# Mutating a nanobody against an archaeal DUF424 protein

The target, a DUF424 family protein from Archaea (possibly a single domain of it): MISVQFHENVVSLCDSELIGKTFEEGKHFLVVSEIFYRGEEMNKKKVIEVLKNAISINLVGKKTIAIALEEGFIQKKDIIHIQGVPHVQIYAF

The starting binder, a 122-residue nanobody (VHH): QVQLQESGGGSVQAGGSLKLSCAASGRTFSYLSVGWFRQAPGQDREFVATITGDGYTKYADSVKGRFTISRDNAKNTGYLQMNSLKPEDTAVYYCAASWGNDSEDPEDYQYWGQGTQVTVSS

Numbering is sequential along each chain, not by an antibody scheme. On the target, the site took in a strand running through His28, Phe29, Leu30 and Val31, with Glu24 and Lys27 nearby. It also covered helical Ile35 and Phe36 and a patch formed by His7, Val10, Tyr91 and Phe93. All three CDRs of the nanobody made contact.

Every structure and binding change described here was computed, not measured. Each round mutated the current lead, meaning the best design up to that point, and was judged against it.

## Round 1: D54Y/N101I

Binder Asp54, in CDR2, hydrogen-bonded to target Ser33 and the Glu34 backbone and touched Ile35. Binder Asn101, in CDR3, rested against target Leu30. With D54Y/N101I, the nanobody was predicted to bind far less readily.

The variant could not be placed reliably on the target, so its contacts offered no explanation and neither mutation could be singled out. The starting design remained the lead.

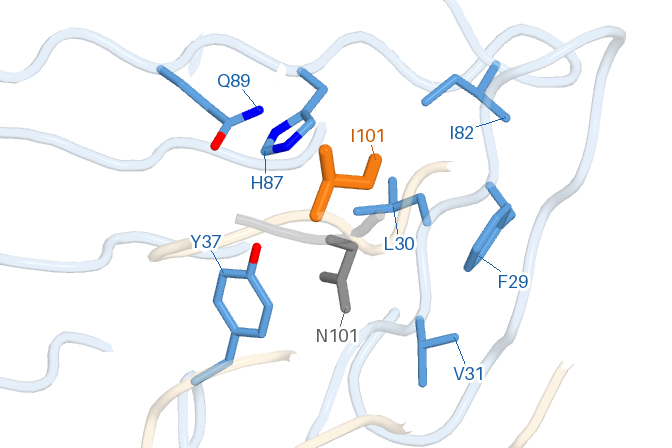
N101I overlaid on the starting pose near target Leu30, Val31 and His87, with the old side chain gray, the new one orange and target residues blue. These views use one predicted model apiece and draw its polar contacts as dashes; the description keeps to bonds found in a majority of the models.

## Round 2: G53S/G100D

Binder Gly53 grazed target Ile35, and binder Gly100 grazed target Asn58 and Tyr91. For the G53S/G100D variant, predicted binding strength shrank sharply.

Again no trustworthy pose emerged, and the pair was dropped. Glycine fits spaces and backbone conformations that other residues cannot, which might have mattered at either position.

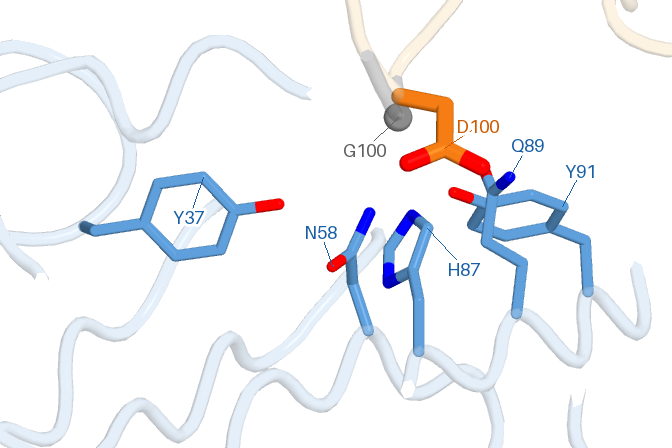
G100D overlaid on the starting pose near target Asn58, Gln89 and Tyr91.

## Round 3: G100V

This time binder Gly100, lightly touching target Asn58 and Tyr91, was changed alone. Modelled binding after G100V moved steeply downward.

The pose was uncertain, but the loss belonged to this one mutation, and the glycine stayed. Since both aspartate and valine appeared in poor variants, the likely problem was room or loop geometry more than charge.

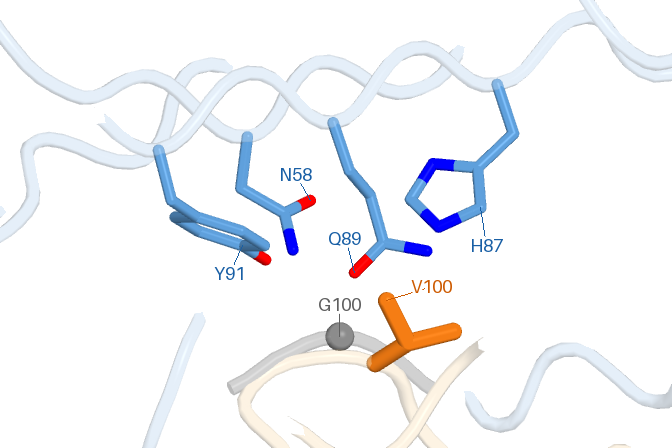
G100V overlaid on the starting pose near target Asn58, His87 and Tyr91.

## Round 4: Y56T/N101G

Binder Tyr56, in CDR2, lay against target Val31, and binder Asn101 against target Leu30. Carrying Y56T/N101G, the nanobody was expected to bind much less readily.

There was no dependable pose to inspect. Both side chains got smaller, plausibly leaving the target strand less covered, and neither mutation was kept.

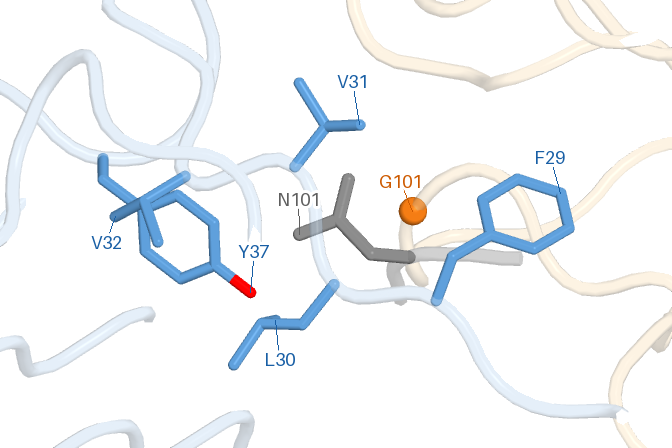
N101G overlaid on the starting pose near target Phe29, Leu30 and Val31.

## Round 5: D102G

Binder Asp102 sat against target Phe29 and shared a backbone-to-backbone hydrogen bond with it. For the D102G variant, computed binding strength grew.

Gly102 only brushed target Phe29, so the contacts did not explain the gain. Removing a carboxylate from beside an aromatic ring, or letting CDR3 settle differently, may have helped. This became the current lead.

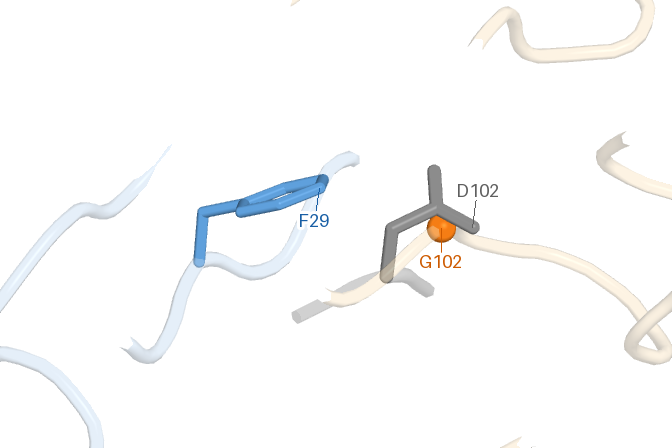
D102G beside target Phe29.

## Round 6: T52I/D105Y

Binder Thr52 touched target Val31, while binder Asp105 only skimmed target His28. After T52I/D105Y, modelled binding moved upward.

Ile52 reached both Phe29 and Val31 on the target, and Tyr105 lay against target Lys27 and His28. Binder Asp54 lost its hydrogen bond to target Ser33. Isoleucine suits a greasy strand surface, and an aromatic ring can cover a histidine and a lysine's aliphatic stem, so either could have contributed. Both were carried forward.

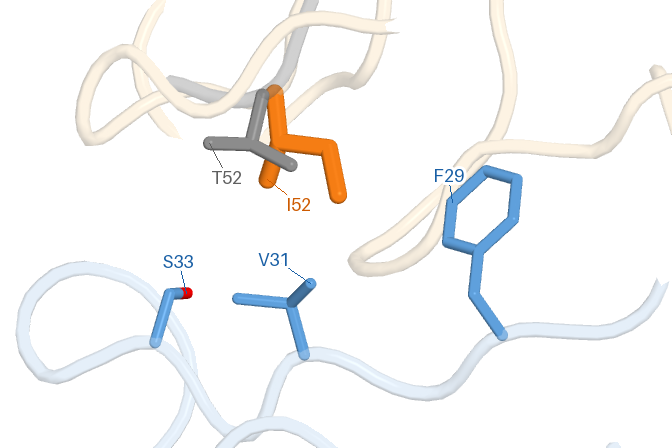
T52I with target Phe29, Val31 and Ser33.

## Round 7: S103R/E104K

Binder Ser103 brushed target Phe29, and binder Glu104 leaned on target Lys27. With S103R/E104K, the nanobody was predicted to bind far less readily.

Arg103 hydrogen-bonded to target His87, but Lys104 made only glancing contact with target Lys27 and Phe29. Added positive charge near that target lysine may have been the cost. The pair was discarded despite polar gains elsewhere, including a salt bridge from binder Lys58 to target Glu24.

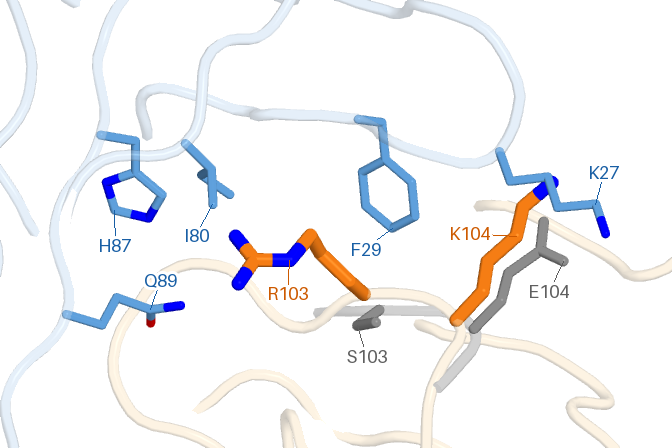
S103R/E104K with target Lys27, Phe29 and His87.

## Round 8: R27K/D54W

In the current lead, binder Arg27 had no steady target contact, and binder Asp54 touched target Ser33. For the R27K/D54W variant, expected binding strength shrank greatly.

The binder's Lys27 was equally unengaged, while Trp54 lay against target Ile35 instead of Ser33. As in round 1, a bulky aromatic at 54 accompanied a large loss, hinting at a poor fit, though it was never tested alone. The lead was unchanged.

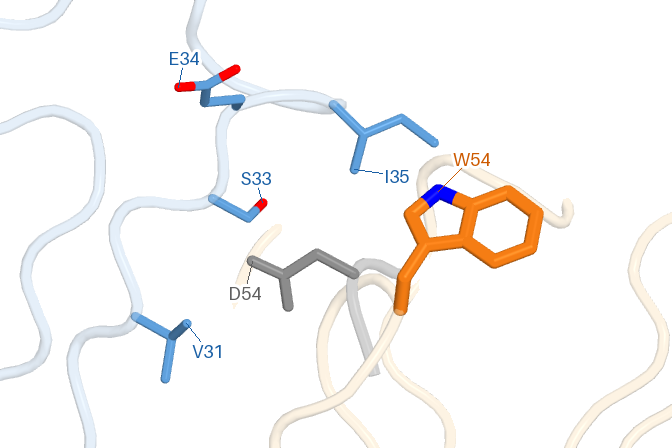
D54W with target Ser33, Glu34 and Ile35.

## Round 9: Y105R

Binder Tyr105 covered target Lys27 and His28. Per the model, binding after Y105R moved downward.

Arg105 kept only faint contact with target His28. A flexible cation probably made a poor substitute for a flat ring, especially beside a lysine. The tyrosine was retained.

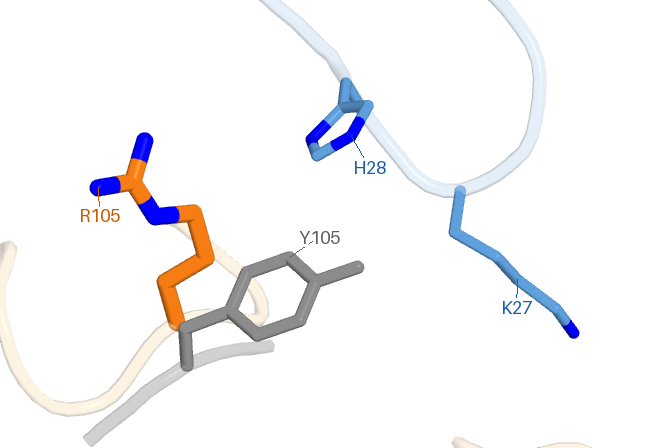
Y105R with target Lys27 and His28.

## Round 10: T50L/Y105F

Binder Thr50 rested on target Phe29, and binder Tyr105 on target Lys27 and His28. Bearing T50L/Y105F, the nanobody was predicted to bind about as before.

Leu50 and Phe105 kept those same partners, although binder Glu104 lost its contact with target Lys27. This suggested that the ring at 105 mattered more than its hydroxyl. With no clear gain, the current lead stood.

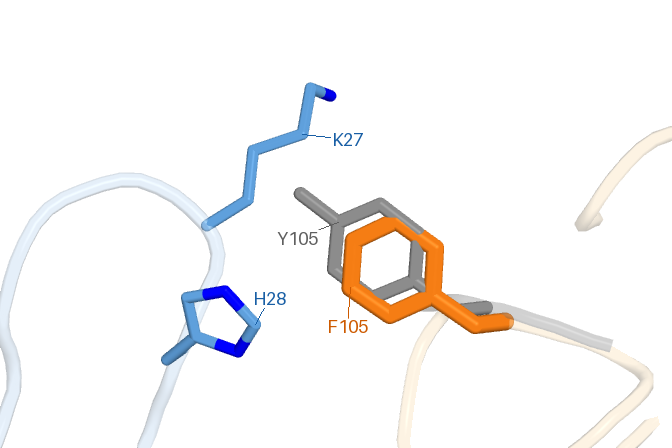
Y105F with target Lys27 and His28.

## Round 11: W99M/N101L

Binder Trp99 nestled among target His7, Val10, Phe36, Tyr91 and Phe93. Binder Asn101 touched target Leu30 and hydrogen-bonded to His87 and the Val31 backbone. For the W99M/N101L variant, computed binding strength held roughly steady.

Met99 kept the hydrophobic partners, lost target His7 and made a backbone hydrogen bond to target Asn58. Leu101 traded hydrogen bonds for packing against target His28, Leu30, His87 and Gln89, and binder residues 102 and 103 gained hydrogen bonds to the target backbone. Nonpolar replacements seemed workable here, though one might have offset the other. They were not adopted.

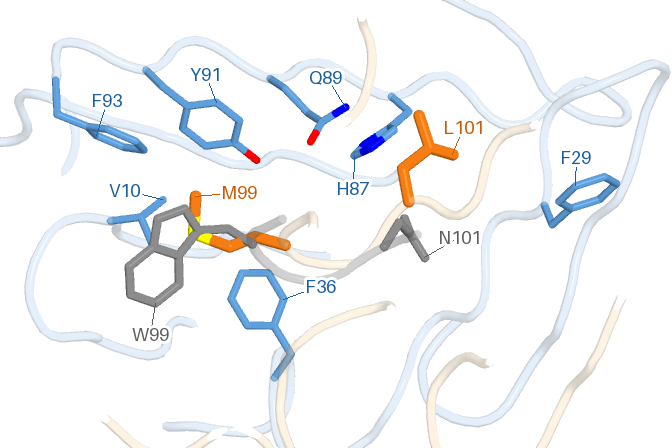
W99M/N101L with target Val10, Phe36, His87, Tyr91 and Phe93.

## Round 12: Y31F/Y56D

Binder Tyr31, in CDR1, contacted target His7, Ile35 and Phe36. Binder Tyr56 now spanned target Thr22, Phe29 and Val31 and hydrogen-bonded to Glu24. Modelled binding after Y31F/Y56D moved far downward.

Phe31 preserved the tyrosine's contacts, whereas Asp56 held on to target Val31 alone. That made position 56 the likelier cause, with a broad ring gone and a negative charge placed near target Glu24. Both tyrosines stayed.

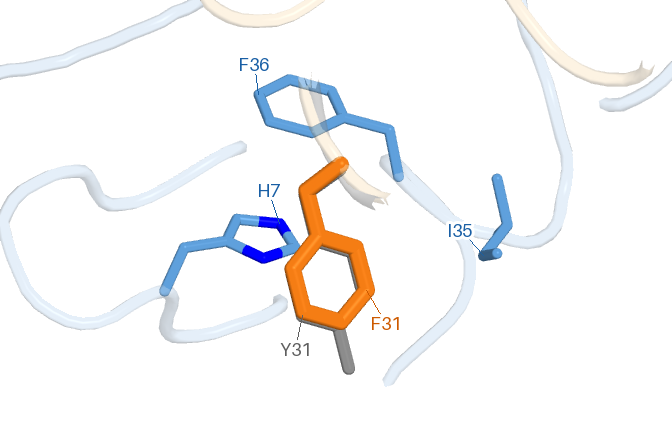
Y31F with target His7, Ile35 and Phe36.

## Round 13: S30Y/N101Q

Binder Ser30 grazed target Ile35, and binder Asn101 engaged target Leu30, His87 and the Val31 backbone. With S30Y/N101Q, the nanobody was expected to bind less readily.

Tyr30 settled against target Ile35. Gln101 touched target Leu30, Val31 and His87, hydrogen-bonding to Tyr37 and the Val31 backbone. Binder Asp54 left target Ser33, but the contacts gave no clear reason for the decline. The pair was set aside.

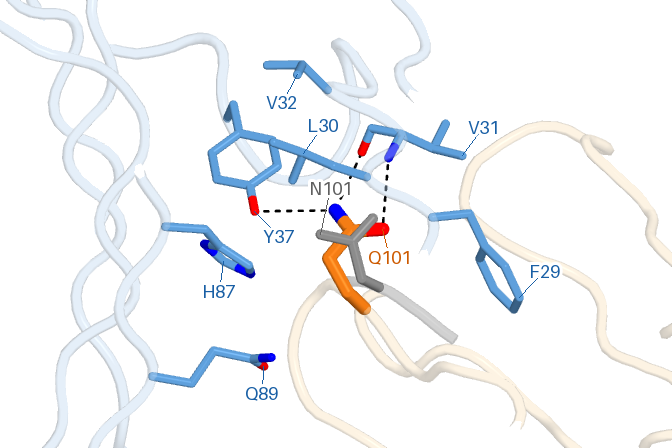
N101Q with target Leu30, Val31, Tyr37 and His87.

## Round 14: Y56D/G102W

Binder Tyr56 bridged target Thr22, Glu24, Phe29 and Val31, while binder Gly102 just brushed target Phe29. For the Y56D/G102W variant, predicted binding strength fell sharply.

Asp56 scarcely reached target Val31. Trp102 lay against target Phe29, but binder Thr50 lost its own contact there. Every variant lacking Tyr56 had fared much worse, pointing to that ring, though the tryptophan's bulk could also have hurt. Neither mutation was kept.

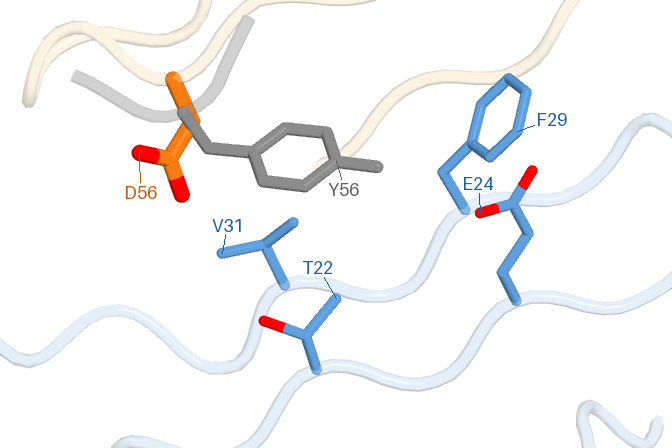
Y56D with target Thr22, Glu24, Phe29 and Val31.

## Round 15: S30R/E104G

Binder Ser30 skimmed target Ile35, and binder Glu104 leaned on target Lys27. Computed binding after S30R/E104G moved upward.

Arg30 lay against target Ile35, and Gly104 formed a backbone-to-backbone hydrogen bond with target Lys27. Binder Lys58 gained a salt bridge to target Glu24 and the binder's Trp99 backbone bonded to target Asn58, while binder Asp54 left target Ser33.

Glycine may have eased CDR3 against the target backbone, but the credit could not be divided. The Ile35 contact and the salt bridge had each appeared in weaker variants too, so neither guaranteed a gain. This became the current lead.

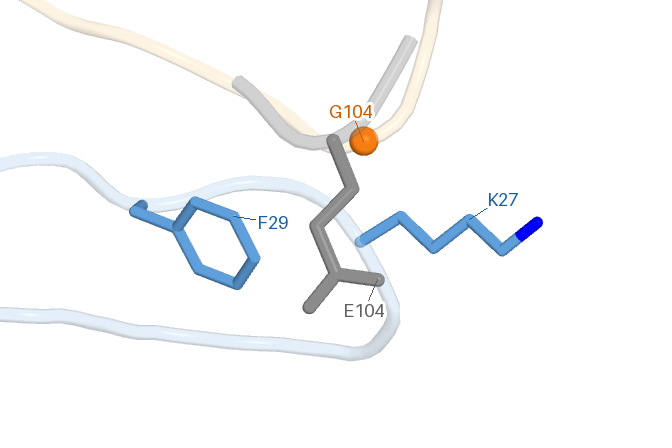
E104G with target Lys27 and Phe29.

## Round 16: W99Q

Binder Trp99 filled the patch of target His7, Val10, Phe36, Tyr91 and Phe93, its backbone hydrogen-bonding to Asn58 and Tyr91. With W99Q, the nanobody was predicted to bind far less readily.

Gln99 retained only target Val10 and Tyr91, and binder Tyr31 lost target Phe36. Given that similarly sized methionine was tolerated alongside N101L, the patch probably needed nonpolar surface more than tryptophan specifically. Trp99 stayed.

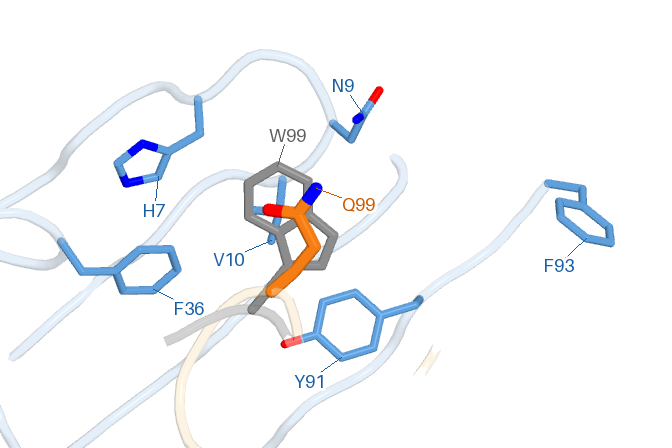
W99Q with target His7, Val10, Phe36, Tyr91 and Phe93.

## Round 17: Y105Q/D108A

Binder Tyr105 lay across target Lys27 and His28, and binder Asp108 grazed that same histidine. For the Y105Q/D108A variant, modelled binding strength shrank.

Gln105 only skimmed target Lys27, and Ala108 had no steady contact. The loss resembled round 9 and fitted a preference for a ring at 105, although D108A may have contributed. The lead was unchanged.

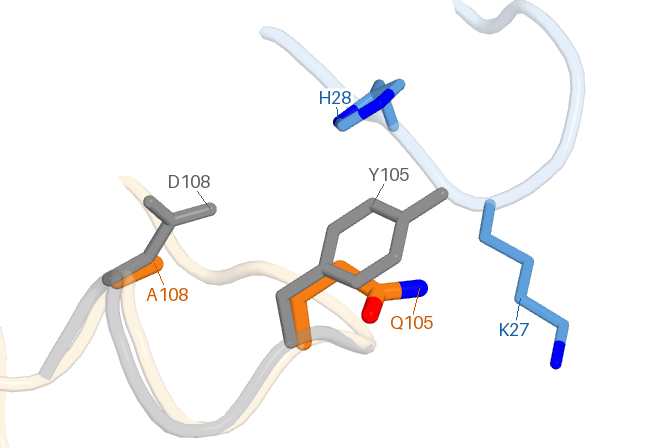
Y105Q/D108A with target Lys27 and His28.

## The best design

The round 15 design, S30R/T52I/D102G/E104G/D105Y, finished on top, with a confidently modelled interface and far better predicted binding than the start.

Its sequence: QVQLQESGGGSVQAGGSLKLSCAASGRTFRYLSVGWFRQAPGQDREFVATIIGDGYTKYADSVKGRFTISRDNAKNTGYLQMNSLKPEDTAVYYCAASWGNGSGYPEDYQYWGQGTQVTVSS

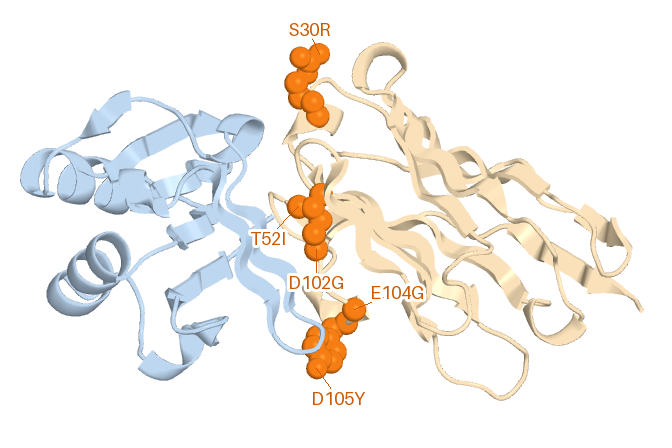
The final complex, with the target pale blue, the binder pale orange and side chains that differ from the start as orange spheres.

## What this target wants from a binder

The predictions favored covering the target's hydrophobic surfaces. Its Val10, Phe36, Tyr91 and Phe93 patch called for a large nonpolar side chain at binder position 99, with binder Tyr31 alongside on target His7, Ile35 and Phe36. Target Phe29 and Val31 suited binder Ile52 and Tyr56, with the tyrosine and binder Lys58 also engaging target Glu24. Target Lys27 and His28 preferred an aromatic ring at binder position 105.

Within CDR3, the modelling favored glycine at 100 and 102, with Asn101 reaching target Leu30 and the Val31 backbone. Gly104 and Arg30 were supported only as a pair.

The clearest things to avoid, by these predictions, were glutamine at binder position 99, valine at 100 and arginine at 105. Paired mutations also argued against bulky aromatics at 54, small polar residues at 56 and added positive charge at 103 and 104.